Interviewer: What is the target?

Designer: A DUF721 domain-containing protein from Bacteroidota, possibly just one domain of it. The binder, a nanobody, addresses a mostly helical site of hydrophobic and polar residues. All structures and binding outcomes here are computational estimates, not measurements.

Interviewer: The target sequence is: MEKKKPTKMDKGMIISAIRLGFGEDVYKQYVEKEIAYSILPEILGPMVCRYIAEVKNRDGKLTIKITSGALKSNLIMQKNVLIIKINEKIGSKFVRDIVFL

The starting nanobody, numbered sequentially like the target, is: QVQLQESGGGLVQAGGSLRVSCAASGRTFGINTMAWFRQAPGKEREFLAAMNRDGSTQYGDSVRGRFTISRDYAKNSVDLQLDGLRPEDTAVYYCAATYPLIILVGAEFYDYWGQGTQVTVSS

Predicted starting complex, target first:
């Protein structure tokens, strides 16, 4: 995980500010987009993320559609590690579970 | 852009031990996982062990409990201690590296490969 810089807010600071300033509905939508378009690419790299077709969040339960059987098997076996890494980047225990499709 | 160099292979009798090392050089920024694979003649590459930048590890089922992966931060290298060696462990041992922050099991997920080091275990 890269250390934040003084002139750039980290994801946790930005996410917290959105929750305080705009409320839960905007916060949840923002976090879902951050997971799909920023957090997962940081964790898995851009090449591996090409196998991820869709990311949806329902009250902390992520549904991730994966087009590679080998990747799906890997992520299923390491679900708890993935949850931890995602939540570390969010700055809270936002994700409680993941279902891989 | 990333060069991986294995060392430490050789000939050993069954029951013996070896330590293989992998040094990375070049444009290594962003590399988060280093792994060891092996390939015996006529077989596909087999995942043995990997270590993430955060220190987490994963082992293949066939070597769990016998092989130990470790990192030497001073040498920027990843080592694999091979204990309890058997003739069926005879193979070329490959170092591999990739970008994800989570360990993926499968040769198709690794971008950079070393040339390999031969380990031969005699009966």
């Amino acid at each position: 995980m890269e250390k934040k810089k003084p002139t750039k807010m980290d994801k946790g600071m930005i996410i917290s500010a959105i929750r305080l300033g705009f409320g839960e509905d905007v916060y949840k939508q923002y976090v879902e987009k951050e997971i799909a378009y920023s957090i997962l690419p940081e964790i898995l790299g851009p090449m591996v993320c090409r196998y991820i077709a869709e990311v949806k969040n329902r009250d902390g339960k992520l549904t991730i559609k994966i087009t590679s059987g080998a990747l799906k098997s890997n992520l299923i076996m390491q679900k708890n590690v993935l949850i931890i890494k995602i939540n570390e980047k969010i700055g809270s225990k936002f994700v409680r579970d993941i279902v891989f499709l | 852009q990333v060069q991986l160099q294995e060392s430490g292979g050789g000939l050993v009798q069954a029951g013996g031990s070896l330590r293989v090392s992998c040094a990375a050089s070049g444009r290594t920024f962003g590399i988060n996982t280093m792994a060891w694979f092996r390939q015996a003649p006529g077989k596909e590459r087999e995942f043995l062990a990997a270590m993430n930048r955060d220190g987490s590890t994963q082992y293949g089922d066939s070597v769990r409990g016998r092989f130990t992966i470790s990192r030497d931060y001073a040498k920027n290298s990843v080592d694999l201690q091979l204990d309890g060696l058997r003739p069926e462990d005879t193979a070329v041992y490959y170092c591999a590296a990739t970008y994800p922050l989570i360990i993926l099991v499968g040769a198709e997920f690794y971008d950079y490969w070393g040339q390999g080091t031969q380990v031969t275990v005699s009966s």

How do they meet?

Designer: Mainly through the binder's CDR3. P100, L101, I102, L104 and F109 lie against target I43, L44, V48, A70, L71 and N74. The backbones of binder residues 101, 103 and 105 hydrogen-bond to target I43, Q78 and N74, respectively. In CDR2, D54 forms a salt bridge with target K85.

Interviewer: Each step mutates the running best. What about I103Y and D111S in CDR3?

Designer: Predicted binding is much weaker. Binder I103 bonded to target Q78 through its backbone, and D111 grazed M47. The variant has no reliable pose, so contacts cannot explain the loss.

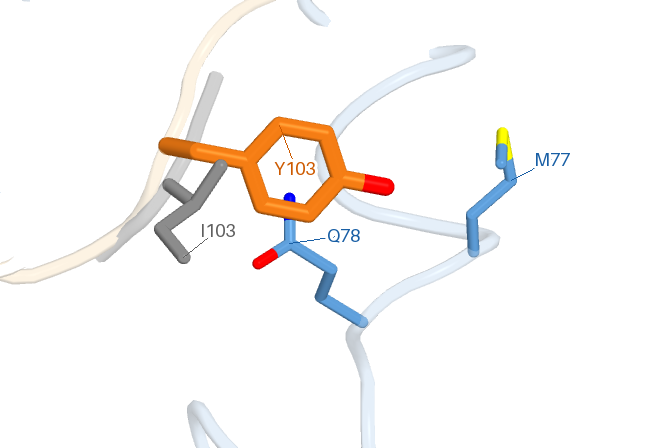
I103Y near target M77 and Q78, with the old side chain gray, the new one orange and target residues blue. These views use one predicted model apiece and draw its polar contacts as dashes; the text follows the consensus of the predictions, so the two can differ.

Interviewer: And P100S with L104M, also in CDR3?

Designer: That ranks higher and becomes the running best. S100 keeps proline's contact with target L44, while M104 keeps V48 and L71 but leaves N74. Binder I103 gains a backbone bond to N74, and F109 reaches target V48 and Y51. These more flexible residues may let the loop settle.

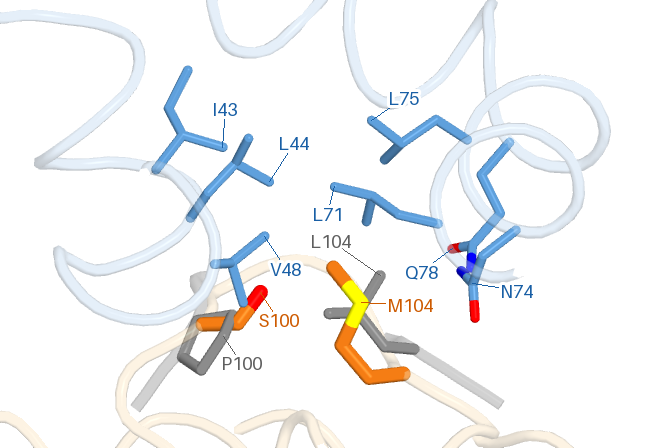
P100S and L104M with target L44, V48, L71 and N74.

Interviewer: What do S100F and V105W do?

Designer: They are predicted to weaken binding greatly. Bulky rings replace the serine beside target L44 and the valine whose backbone bonded to N74. Crowding is plausible, though no dependable pose emerges.

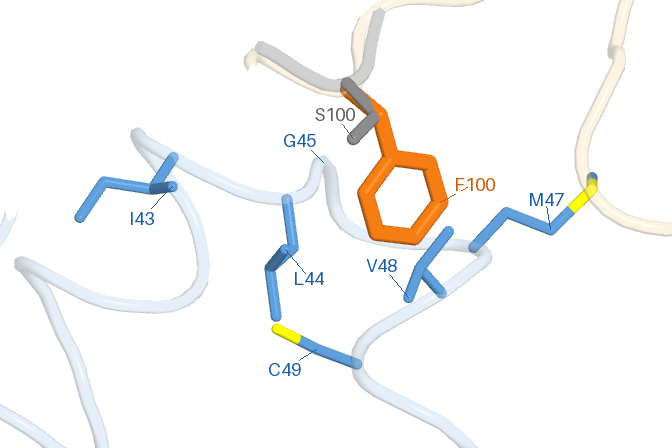
S100F overlaid on the earlier pose, near target I43, L44 and V48.

Interviewer: How about Q58V in CDR2, with M104L?

Designer: Predicted binding is about the same, so the running best stays. Position 58 loses a marginal contact with target Q78. L104 regains target N74, while I103 loses its bond there. Either flexible methionine or branched leucine seems to suit V48 and L71.

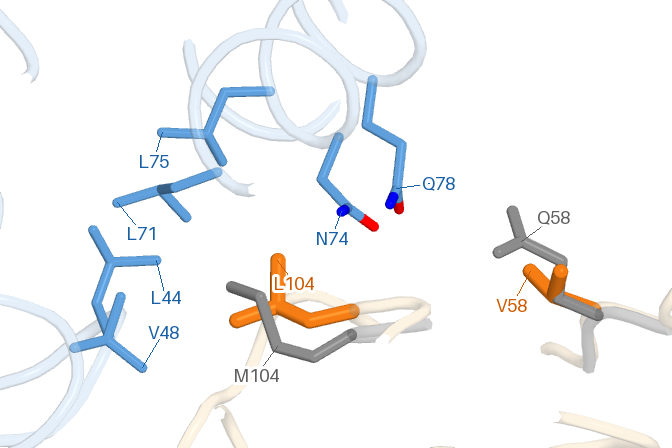
Q58V and M104L with target V48, L71, N74 and Q78.

Interviewer: Q58N and S100D?

Designer: The pair ranks far lower, with an uncertain pose. Q58 only brushed target Q78, whereas S100 rested on L44. Putting a charge by that hydrophobic residue may be costly, but neither mutation is isolated.

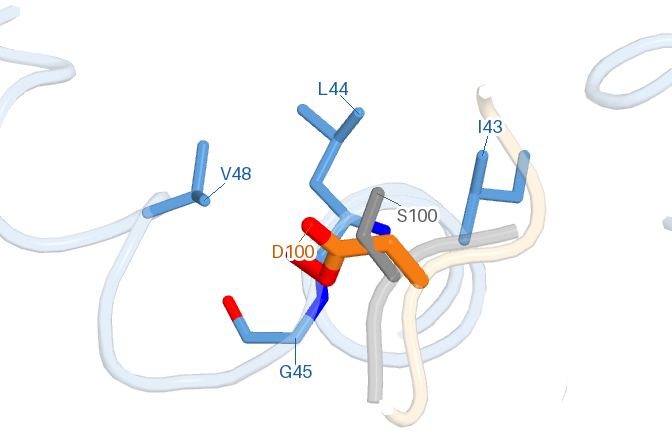
S100D near target I43, L44, G45 and V48.

Interviewer: What happens with V105T and F109H in CDR3?

Designer: They are expected to reduce affinity sharply, and the pose is unresolved. V105 bonded to target N74, and F109 covered V48, Y51, A70 and L71. Both replacements are more polar, and histidine probably suits that greasy patch poorly.

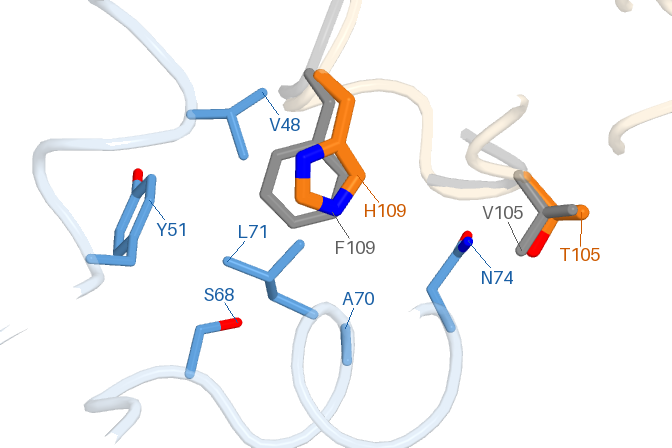
V105T and F109H overlaid on the earlier pose, near target V48, Y51, L71 and N74.

Interviewer: And I102N with M104F?

Designer: That is computed to be highly unfavorable, without a trustworthy pose. I102 touched target I43, L44, Q78 and K85, and M104 touched V48 and L71. Asparagine may sacrifice hydrophobic contact, and a rigid ring may not fit at 104.

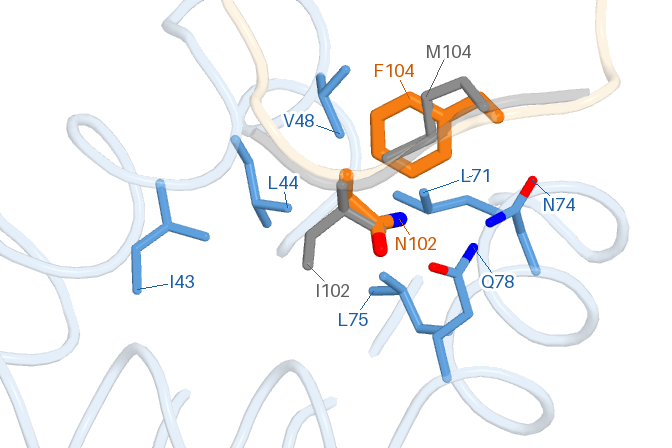
I102N and M104F overlaid on the earlier pose, near target L44, V48, L71 and Q78.

Interviewer: What about L101P and F109E?

Designer: Predicted binding is far weaker, and placement is uncertain. L101 bonded backbone to backbone with target I43, and proline lacks an amide hydrogen to donate. Glutamate brings charge to F109's hydrophobic patch. Either could be responsible.

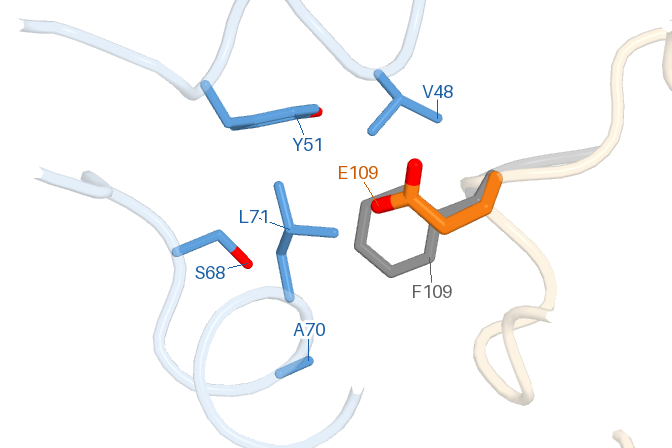
F109E overlaid on the earlier pose, near target V48, Y51, A70 and L71.

Interviewer: S100V with F109W?

Designer: This ranks much lower, with no credible pose. Valine adds branching beside target L44, and tryptophan enlarges the ring that met V48 and Y51. Both are hydrophobic, so shape may be the problem.

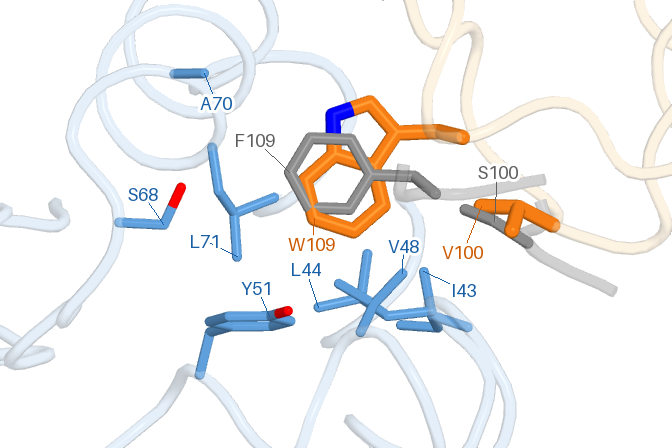
S100V and F109W with target L44, V48, Y51 and L71.

Interviewer: How do S100L and I102G fare?

Designer: They are predicted to weaken binding. The pose shifts: residue 100 moves from target L44 to V48 and L71, and G102 trades isoleucine's contacts for a backbone bond to N74. Binder Y99 reaches L44 and G45, while L101 leaves I43 and K85 for V81. Losing the I43 backbone bond probably hurts.

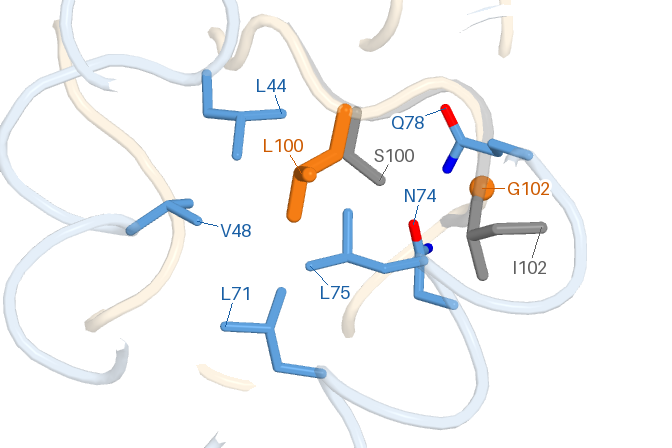
S100L and I102G near target L44, V48, L71 and N74, with the old binder overlaid on the new pose.

Interviewer: And L101I with V105G?

Designer: Expected affinity falls steeply. I101 retains leucine's contacts with target I43 and K85, but G105 hardly meets N74. Although binder M104 reaches N74, I103 loses its bond there and I102 leaves K85. Glycine may loosen the loop.

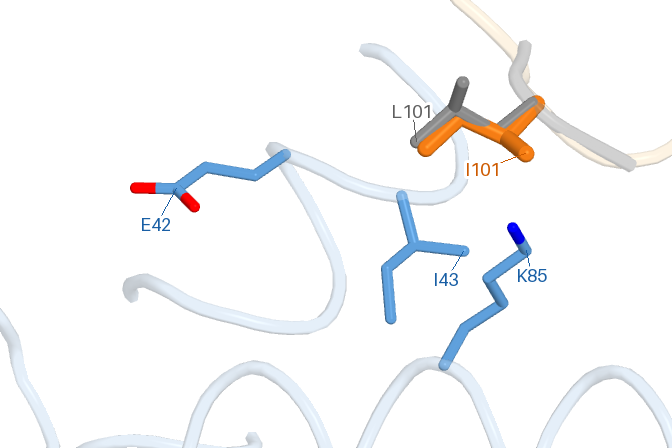
L101I beside target E42, I43 and K85.

Interviewer: What of V105L and F109Y?

Designer: They are computed to be strongly unfavorable. L105 touches target N74 but loses the backbone bond. Y109 leaves A70 and hydrogen-bonds to S68 and the L71 backbone, while binder S100 bonds to the L44 backbone. The added bonds apparently don't compensate, perhaps because burying polar groups has a cost.

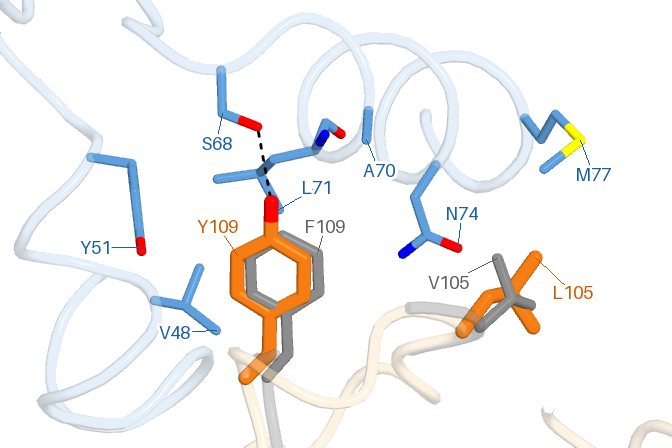
V105L and F109Y with target S68, A70, L71 and N74.

Interviewer: T98S and L101F in CDR3?

Designer: Predicted binding is stronger, making this the running best. Residue 98 has no persistent target contact before or after, and F101 keeps leucine's interactions with target I43 and K85. Binder M104 gains N74, while I102 loses I43 and K85. These contacts don't explain the improvement.

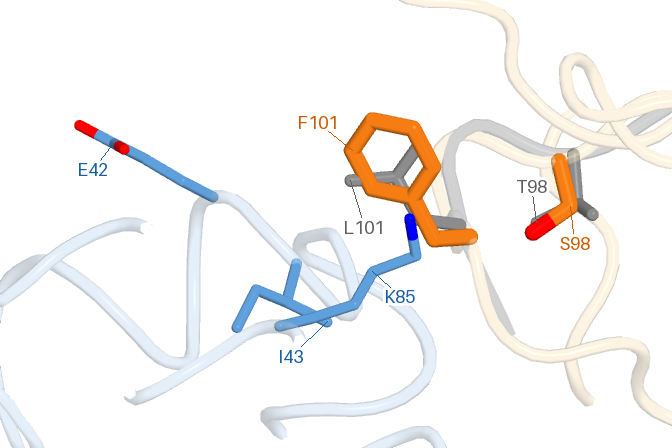
T98S and L101F, with target E42, I43 and K85.

Interviewer: How about F109L and Y110F?

Designer: They rank far lower. L109 keeps target Y51 and L71 but loses V48 and A70, suggesting leucine underfills the patch. Residue 110 still skims target M47. Binder D111 loses M47, while I102 regains K85.

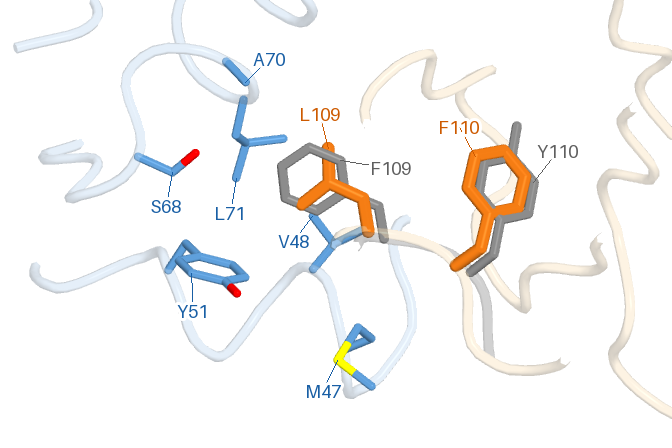
F109L and Y110F with target M47, V48, Y51, A70 and L71.

Interviewer: And F101S with I102L?

Designer: They are expected to enhance affinity and join the running best. S101 preserves its contacts with target I43 and K85, and its side chain adds a hydrogen bond to the I43 backbone. L102 keeps L44, Q78 and V81, exchanging L75 for L82 and K85. Binder I103 loses its N74 bond. Serine's hydroxyl, leucine's reach or both could help.

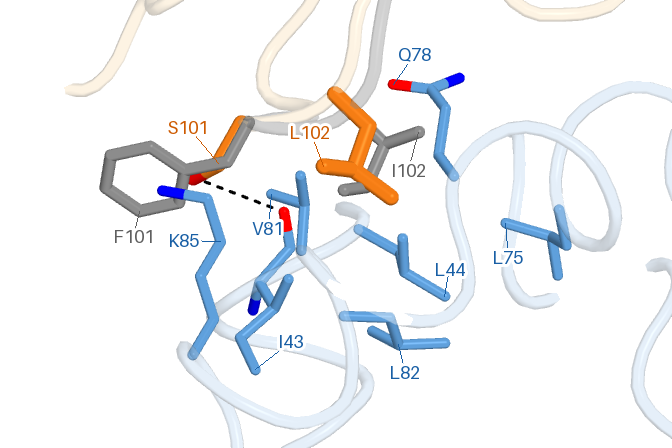
F101S and I102L with target I43, L44, V81, L82 and K85.

Interviewer: What do S100L and L102G do here?

Designer: They are predicted to weaken binding severely, leaving the pose undetermined. Leucine adds bulk where serine met target L44, and glycine removes the side chain spanning L44 to K85, probably costing a hydrophobic anchor.

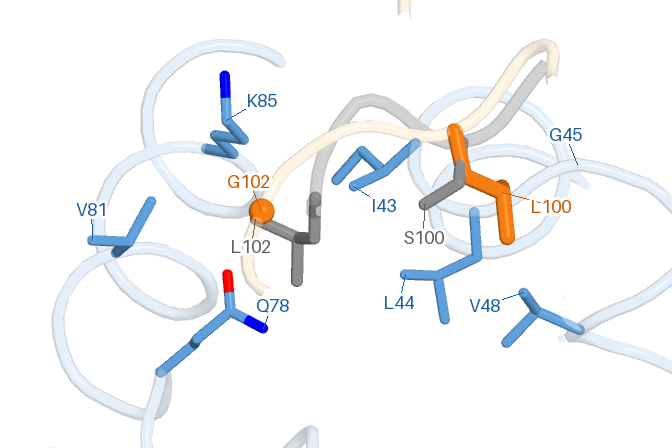
S100L and L102G overlaid on the earlier pose, near target L44, Q78, V81 and K85.

Interviewer: Which design is best overall?

Designer: The one carrying T98S, P100S, L101S, I102L and L104M. It ranks far above the start, with a confidently predicted interface. Its sequence is: QVQLQESGGGLVQAGGSLRVSCAASGRTFGINTMAWFRQAPGKEREFLAAMNRDGSTQYGDSVRGRFTISRDYAKNSVDLQLDGLRPEDTAVYYCAASYSSLIMVGAEFYDYWGQGTQVTVSS

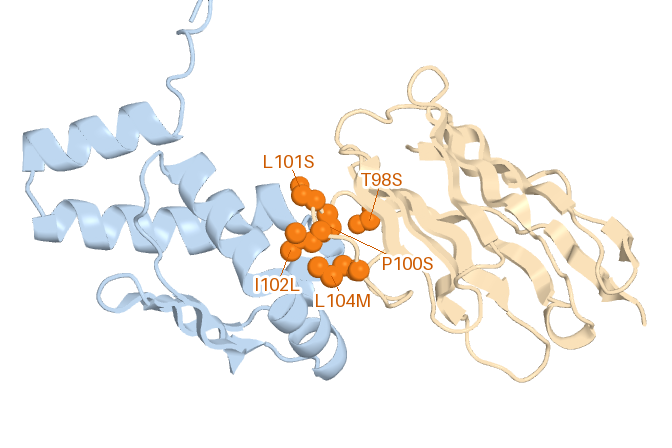
The final complex, target pale blue and binder pale orange, with side chains that differ from the start as orange spheres.

Interviewer: So what does this target want from a binder?

Designer: The predictions favor a CDR3 combining fitted hydrophobic side chains with backbone hydrogen bonds. That means leucine at binder 102 against target L44, V81 and L82, methionine or leucine at 104 against V48 and L71, and phenylalanine at 109 across V48, Y51, A70 and L71. They favor a small serine at 100, and keeping I103 and V105, whose backbones bond to target Q78 and N74. Position 101 accepts varied side chains while bonded to the I43 backbone, with serine adding a further bond.

They disfavor bulk or charge at 100, proline at 101, glycine or asparagine at 102, and replacing V105 or F109. Because the mutations come in pairs, these preferences remain inferences.